# Fitting a minibinder to a Bet v I family protein

A proline sits in a loop of our target, with two more close behind it. Its side chain closes into a ring with its own backbone, which stiffens the chain and presents a small nonpolar surface. The target is a Bet v I/major latex protein domain-containing protein from Acereae, and the design is a 73-residue minibinder. Every structure and binding outcome here is computed, not measured.

The target sequence: MKSMEGEVVLNIPAEKAWKMYRDNKIISKINPEMLAQATYLEGDGSPGSLRLFKLGPAVQKYVKESTEKIEKVEAGRSVTYLVIEGDLKNMYDPYRVTFSFIPMEGKEKEMCIAQWKAEFQPRTPATPPPDKARDAALGFLKSFDKFQLSY

The starting binder: GAFERILAKLEAATPEEARFILMTPFNAYVLAFRRRYNRRHRHLEPGELKRRRDAEINKKAARLAAIYRRKQQ

Modelled complex:
């Protein structure tokens, strides 16, 4: 089992970034060039729910869609999911992601650290690590700043 | 066949082209290989089938990984 992680600083309180990530109507509007659609195939976002992401043109060379089974939710803080269908499932098994929104110490009402962490096993010895997926995830998280300002 | 075509393309590839080949054409090959292998060997116990199938895939992947590593140096 291998891991990879990254983070970006957002000029948004952690609670707000969390709500933007968790609400399908909001998350699909933040940066459609990267994430075009989010829906629940099953459930409402609690553990056991199935969330479908359809990705936008900016990232579709590698990943067009991803079906995620939510495994753990720490309300206001983090969500962990397992990719069960889609392009990433075809490259890694398992592929498990945790998104976290951590209040910036001393600036909790203004800023947060948004983190992406993946735990994965490449399906073959030749499968490259998911650095392109990490870069896309971090870029999408940074888009929250621009969307919040224009909302 | 299809694997040898992928291998030939990988041999001729730039480092970035090689990464794409491993992420997309080779992945598509692996998925198709799994389907064909499962159909041909459906008489085997599921665990044994998976073990043999994955061993064949890993042999092919090791050949491509060696080429890929050389291109990245």
């Amino acid at each position: 089992m291998k891991s990879m992680e990254g983070e970006v600083v957002l000029n948004i309180p952690a609670e707000k970034a969390w709500k933007m990530y968790r609400d399908n109507k909001i998350i699909s509007k933040i940066n459609p060039e990267m994430l075009a659609q989010a829906t629940y195939l099953e459930g409402d976002g609690s553990p056991g729910s199935l969330r479908l992401f359809k990705l936008g043109p900016a990232v579709q060379k590698y990943v067009k869609e991803s079906t995620e089974k939510i495994e753990k939710v720490e309300a206001g803080r983090s969500v962990t999911y397992l990719v069960i269908e889609g392009d990433l499932k075809n490259m890694y098994d398992p592929y498990r992601v945790t998104f976290s929104f951590i209040p910036m110490e001393g600036k909790e009402k203004e800023m947060c650290i948004a983190q992406w962490k993946a735990e994965f096993q490449p399906r073959t010895p030749a499968t490259p690590p998911p650095d392109k997926a990490r870069d896309a995830a971090l870029g999408f998280l940074k888009s929250f700043d621009k969307f919040q300002l224009s909302y | 066949g299809a694997f040898e075509r992928i291998l030939a393309k990988l041999e001729a590839a730039t480092p970035e082209e090689a990464r794409f080949i491993l992420m997309t054409p080779f992945n598509a090959y692996v998925l198709a290989f799994r389907r064909r292998y499962n159909r041909r060997h459906r008489h085997l116990e599921p665990g044994e089938l998976k073990r043999r199938r994955d061993a064949e895939i890993n042999k092919k992947a090791a050949r491509l990984a060696a080429i890929y590593r050389r291109k990245q140096q």

Each candidate applies one or more substitutions to the best design so far. At first that is the starting binder, which has no reliably predicted position on the target.

## The binder's second and third helices

What should we expect from Phe26Tyr in helix 2, together with Asn58Glu, Ala61Val and Ala65Phe in helix 3? Predicted binding diminishes. All four add bulk, but neither this candidate nor the starting binder can be placed with confidence, so contacts cannot explain the loss. The set is dropped.

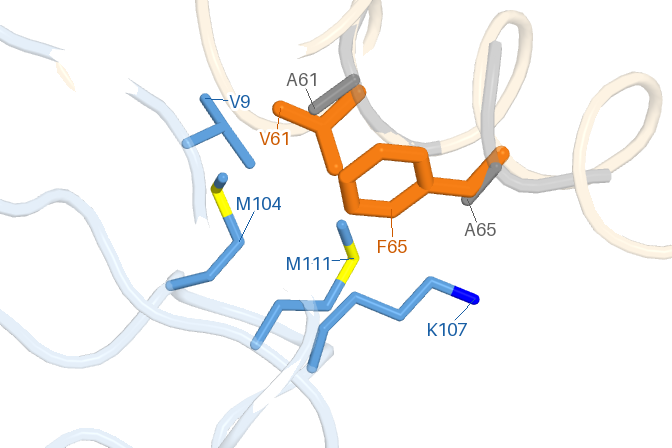
Ala65Phe and Ala61Val near target Val9, Met104, Lys107 and Met111, with the old binder laid onto the new pose (old side chains gray, new ones orange, target residues blue). Throughout, dashed lines are the polar contacts of just the one model drawn; the text counts only contacts that most of the models share.

Is binding preserved with Asn58Ser, in helix 3? No, it is predicted to be reduced. Serine is a shorter polar residue, but the binder's placement remains too uncertain to say why that matters. Asn58 stays.

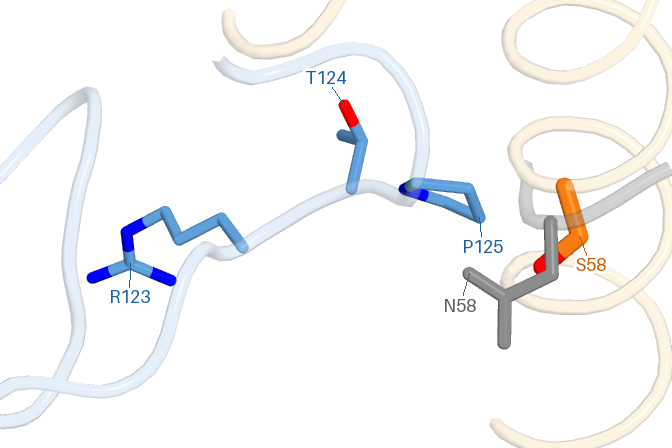
Asn58Ser with target Arg123, Thr124 and Pro125.

Are Leu31Gln and Arg34Thr in helix 2, plus Ala61Leu in helix 3, a gain or a loss? Seemingly a loss, as modelled. They add polarity, remove a charge and add bulk, respectively. With no trustworthy contacts to compare, the cause is unclear, and none is kept.

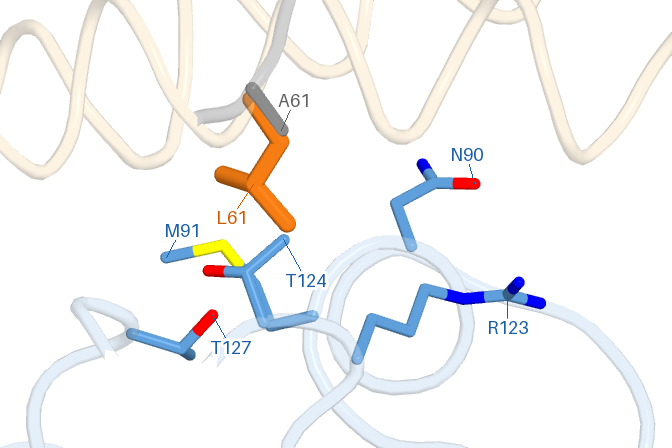
Ala61Leu with target Asn90, Met91, Arg123, Thr124 and Thr127, the old binder laid onto the new pose.

Does Thr24Glu make a better, worse or equivalent binder? A worse one, by prediction. Helix 2 gains a negative charge, but the complex is still too poorly defined to suggest a reason. The starting binder remains the best design so far.

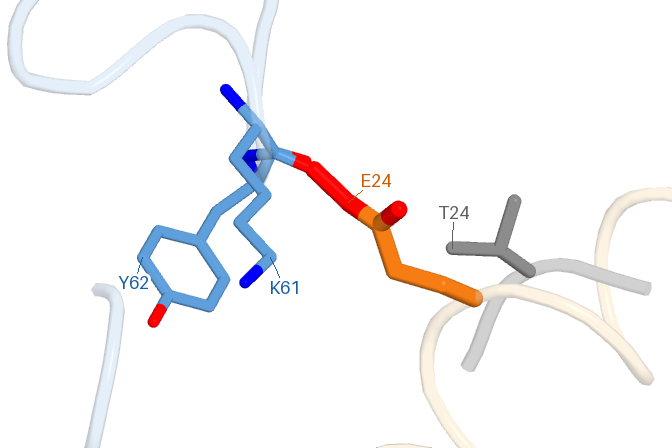
Thr24Glu with target Lys61 and Tyr62.

After Arg19Gln, also in helix 2, does the binder attach better than before? Yes, it is predicted to, and it now has a well-defined position. Gln19 rests against target Pro128 and Lys132 and forms a hydrogen bond with target Asp131. A plausible reading is that a neutral amide suits this patch of mixed charge: it can engage the aspartate without repelling the lysine, as arginine might. Gln19 is carried forward.

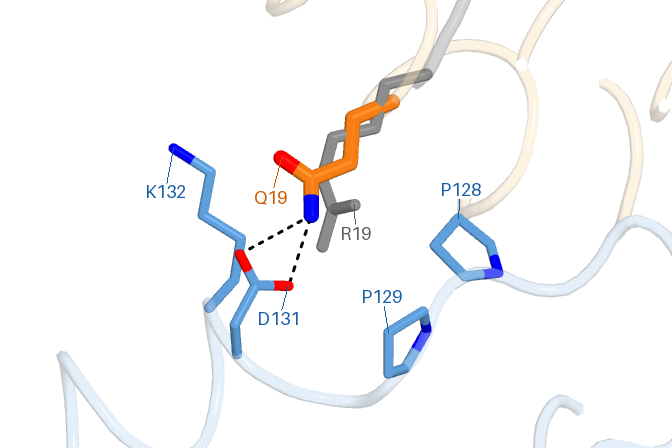
Arg19Gln with target Pro128, Pro129, Asp131 and Lys132.

## The proline loop and its surroundings

Does Ala62Leu, in helix 3, send binding up, down or nowhere? Up, in the prediction. Ala62 makes no lasting contact with the target, whereas leucine reaches target Pro125. The longer nonpolar side chain probably helps by covering some of the proline ring. Leu62 joins the best design so far.

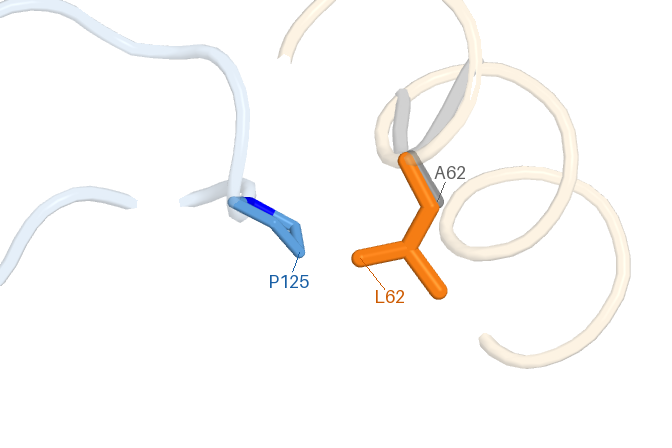
Ala62Leu with target Pro125.

What is the expected outcome of Thr14Asn in a binder loop, Pro25Glu in helix 2 and Ala55Glu in helix 3? Predicted binding improves. None of these positions consistently touches the target before or after, so contacts do not explain it. Replacing a proline might steady helix 2, but the substitutions arrive together and none can take the credit. All three are kept.

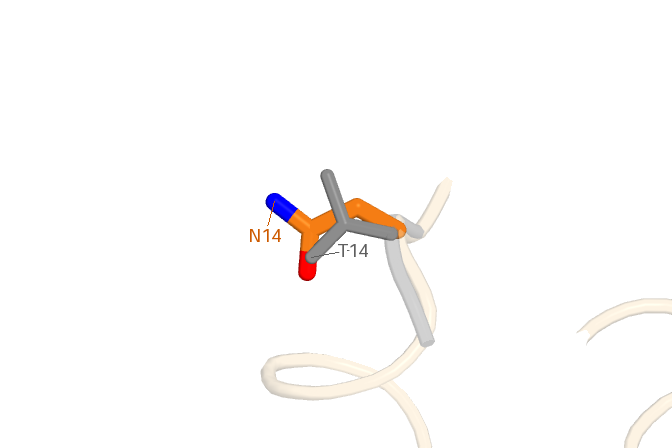
Thr14Asn, with no target residue close enough to draw.

Is binding preserved with Ile57Met, in helix 3? Yes, the prediction is essentially unchanged. Branched isoleucine and flexible methionine both merely graze target Thr124, which may be why the shape matters so little. The best design so far retains Ile57.

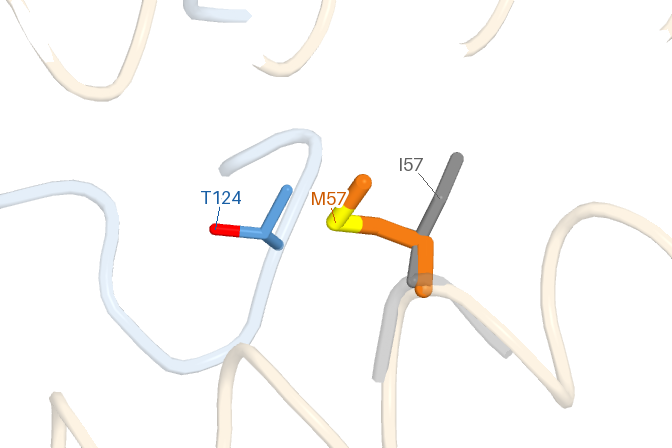
Ile57Met with target Thr124.

Is Leu22His, in helix 2, a gain or a loss? A large predicted loss. Leu22 lies against target Ala126 and Pro128, and with histidine there the binder can no longer be placed reliably. A polar, flat ring is probably a poor replacement for leucine on such a nonpolar patch. Leu22 stays.

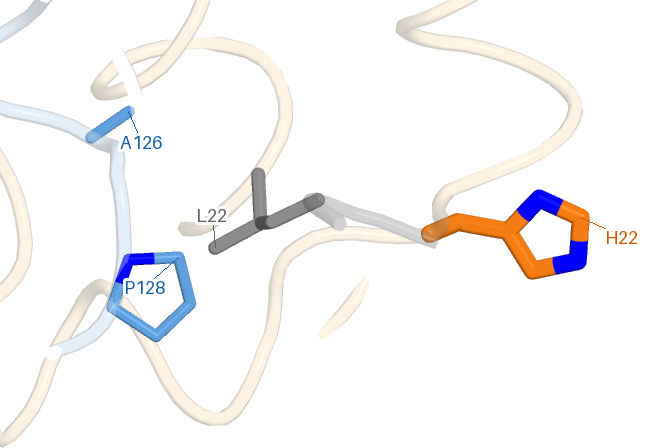
Leu22His laid onto the earlier design's pose, with target Ala126 and Pro128.

Is the binder better, worse or equivalent with Ala61Val alone? Far worse, as computed. Ala61, in helix 3, sits against target Pro125, while the valine candidate has no dependable pose. Alanine already reaches the proline, so there may be no room for a branched side chain. Compare neighbouring position 62, where alanine falls short and a larger residue helps. Ala61 is retained.

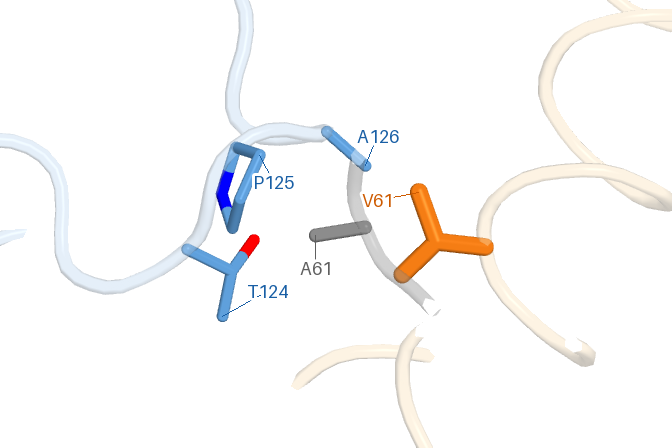
Ala61Val with target Thr124, Pro125 and Ala126.

## Where the loop meets the target's helices

Does the binder attach better after Phe26His and Asn27Ile in helix 2, with Lys50Glu and Ile57Met in helix 3? Yes, the modelled binding improves. Phe26 leans on target Thr124 and Ala126; His26 keeps the alanine contact and hydrogen-bonds to the threonine. Ile27 meets target Asn90 and Met91 just as Asn27 does, but offers the methionine a more nonpolar partner. Elsewhere, binder Tyr68 comes into contact with target Pro128.

Position 50 has no steady contact either way, and position 57 still only brushes target Thr124. Ile57Met makes little difference alone, and the helix 2 pair offers the most visible explanation, though neither member is tested separately. All four are carried forward.

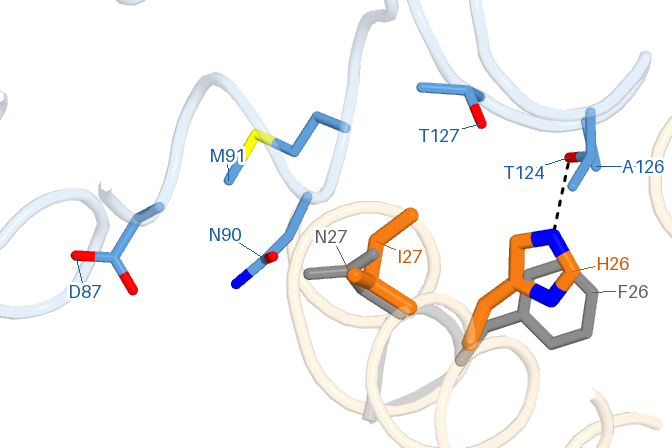
Asn27Ile and Phe26His with target Asp87, Asn90, Met91, Thr124, Ala126 and Thr127.

Up, down or flat: what do Ile27Leu and Leu31Val in helix 2, with Asn58Ser and Leu62Lys in helix 3, do to binding? The prediction goes sharply down. Position 27 still meets target Asn90 and Met91, position 31 still meets Asn90, and position 62 still reaches Pro125. However, Ser58 only skims that proline, which Asn58 sits against, and binder His26 loses its contact with target Ala126. A looser fit around the loop may be responsible, but no single substitution can be blamed. The set is discarded.

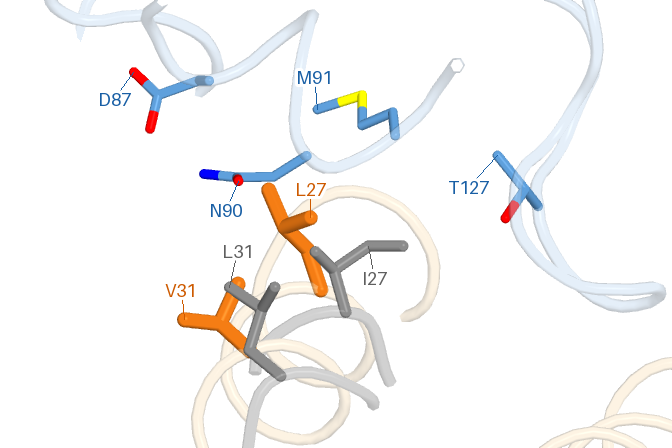
Ile27Leu and Leu31Val with target Asp87, Asn90, Met91 and Thr127.

What should we expect from Met23Tyr, in helix 2? Predicted binding is about the same. Both side chains nestle among target Tyr62, Met91, Pro128 and Lys132. Tyrosine adds a hydrogen bond to the backbone of target Pro129, but binder Gln19 loses its bond to target Asp131, so the effects may cancel. Met23 stays.

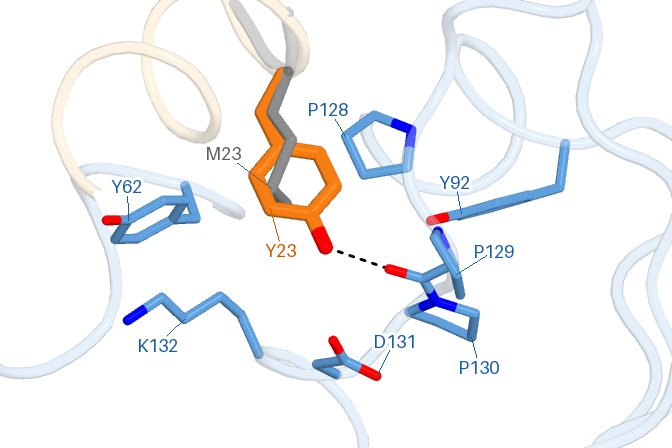
Met23Tyr with target Tyr62, Tyr92 and the stretch from Pro128 to Lys132.

Is binding preserved with Leu31Glu, in helix 2? No, it is predicted to weaken. Both residues lie against target Asn90, so no lost contact explains the result. One possibility is the cost of partly shielding a charged group from water. Leu31 is retained.

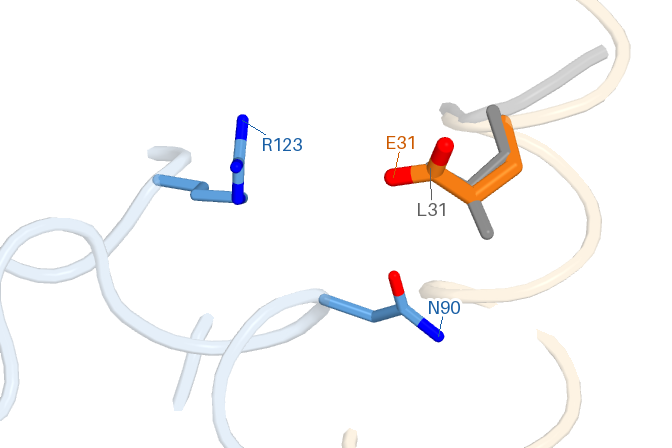
Leu31Glu with target Asn90 and Arg123.

Is it a gain or a loss to combine Leu31Thr in helix 2 with Leu62Ser and Ala65Leu in helix 3? A heavy loss, as modelled. Leu65 touches target Pro125 as well as Ala126, which alanine already meets. But Thr31 has only a glancing contact with target Asn90, Ser62 lets go of Pro125, and binder Tyr68 leaves target Pro128. Shortening the leucines plausibly gives up useful packing, although the bulkier Leu65 could also disturb the fit. None is kept.

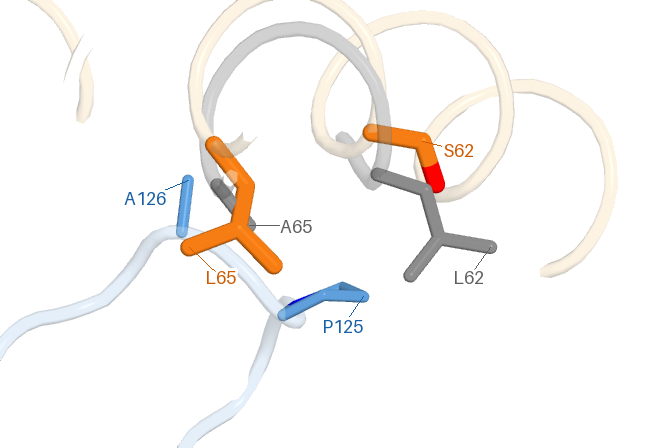
Ala65Leu and Leu62Ser with target Pro125 and Ala126.

Do Gln19Tyr, Leu22Glu and Arg34Lys, all in helix 2, make a better, worse or equivalent binder? A far worse one, by prediction. Beforehand, Gln19 hydrogen-bonds to target Asp131, Leu22 covers target Ala126 and Pro128, and Arg34 lies near the similarly charged target Arg123. Afterwards, the binder has no reliable placement. Glutamate at 22 is a reasonable suspect, since polar histidine also fares badly there, but tyrosine also removes the amide at 19, and lysine leaves the positive charge at 34. The effects cannot be separated, and all three are dropped.

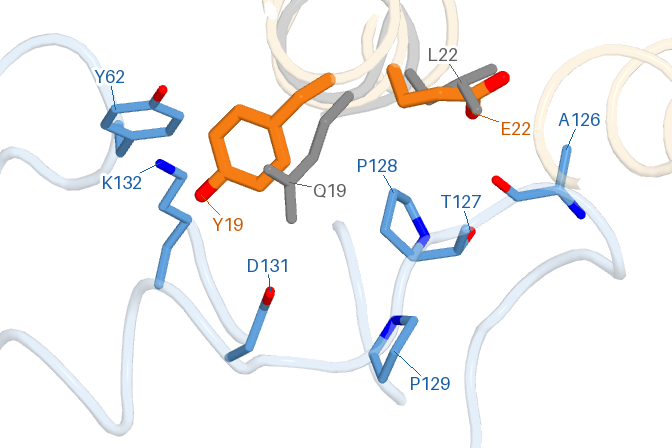
Gln19Tyr and Leu22Glu laid onto the earlier design's pose, with target residues including Tyr62, Ala126, Pro128, Asp131 and Lys132.

## The whole interface

The best design overall carries Thr14Asn, Arg19Gln, Pro25Glu, Phe26His, Asn27Ile, Lys50Glu, Ala55Glu, Ile57Met and Ala62Leu. It is predicted to bind far better than the starting binder, with a confidently modelled interface.

Its sequence: GAFERILAKLEAANPEEAQFILMTEHIAYVLAFRRRYNRRHRHLEPGELERRRDEEMNKKALRLAAIYRRKQQ

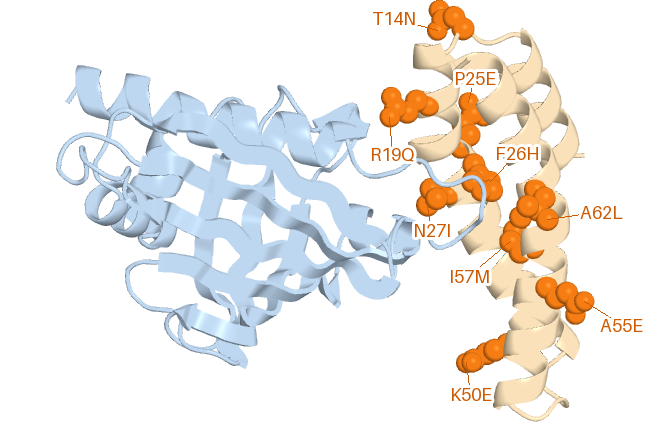
The final complex, with the target pale blue, the binder pale orange and side chains that differ from the start as orange spheres.

The predictions favor a binder that fits two helices around the target's proline loop. On helix 3, Asn58, a small Ala61 and a longer, nonpolar Leu62 meet target Pro125, while Ala65 and Tyr68 meet target Ala126 and Pro128, respectively.

On helix 2, they favor a neutral hydrogen-bonding residue at 19 for target Asp131, and leucine at 22 over target Ala126 and Pro128. Position 23 accepts methionine or tyrosine. His26 against target Thr124 and Ile27 against target Asn90 and Met91 are supported as part of a group, and leucine is preferred to glutamate at 31. Binder Phe20, against target Lys61 and Tyr62, and Val30, against target Thr124, complete the packing but are never varied.

The clearest things to avoid, on these predictions, are a polar residue at 22, extra bulk at 61 and a negative charge at 31. Shortening the side chains at 58 or 62, where the binder reaches for target Pro125, also looks unfavorable.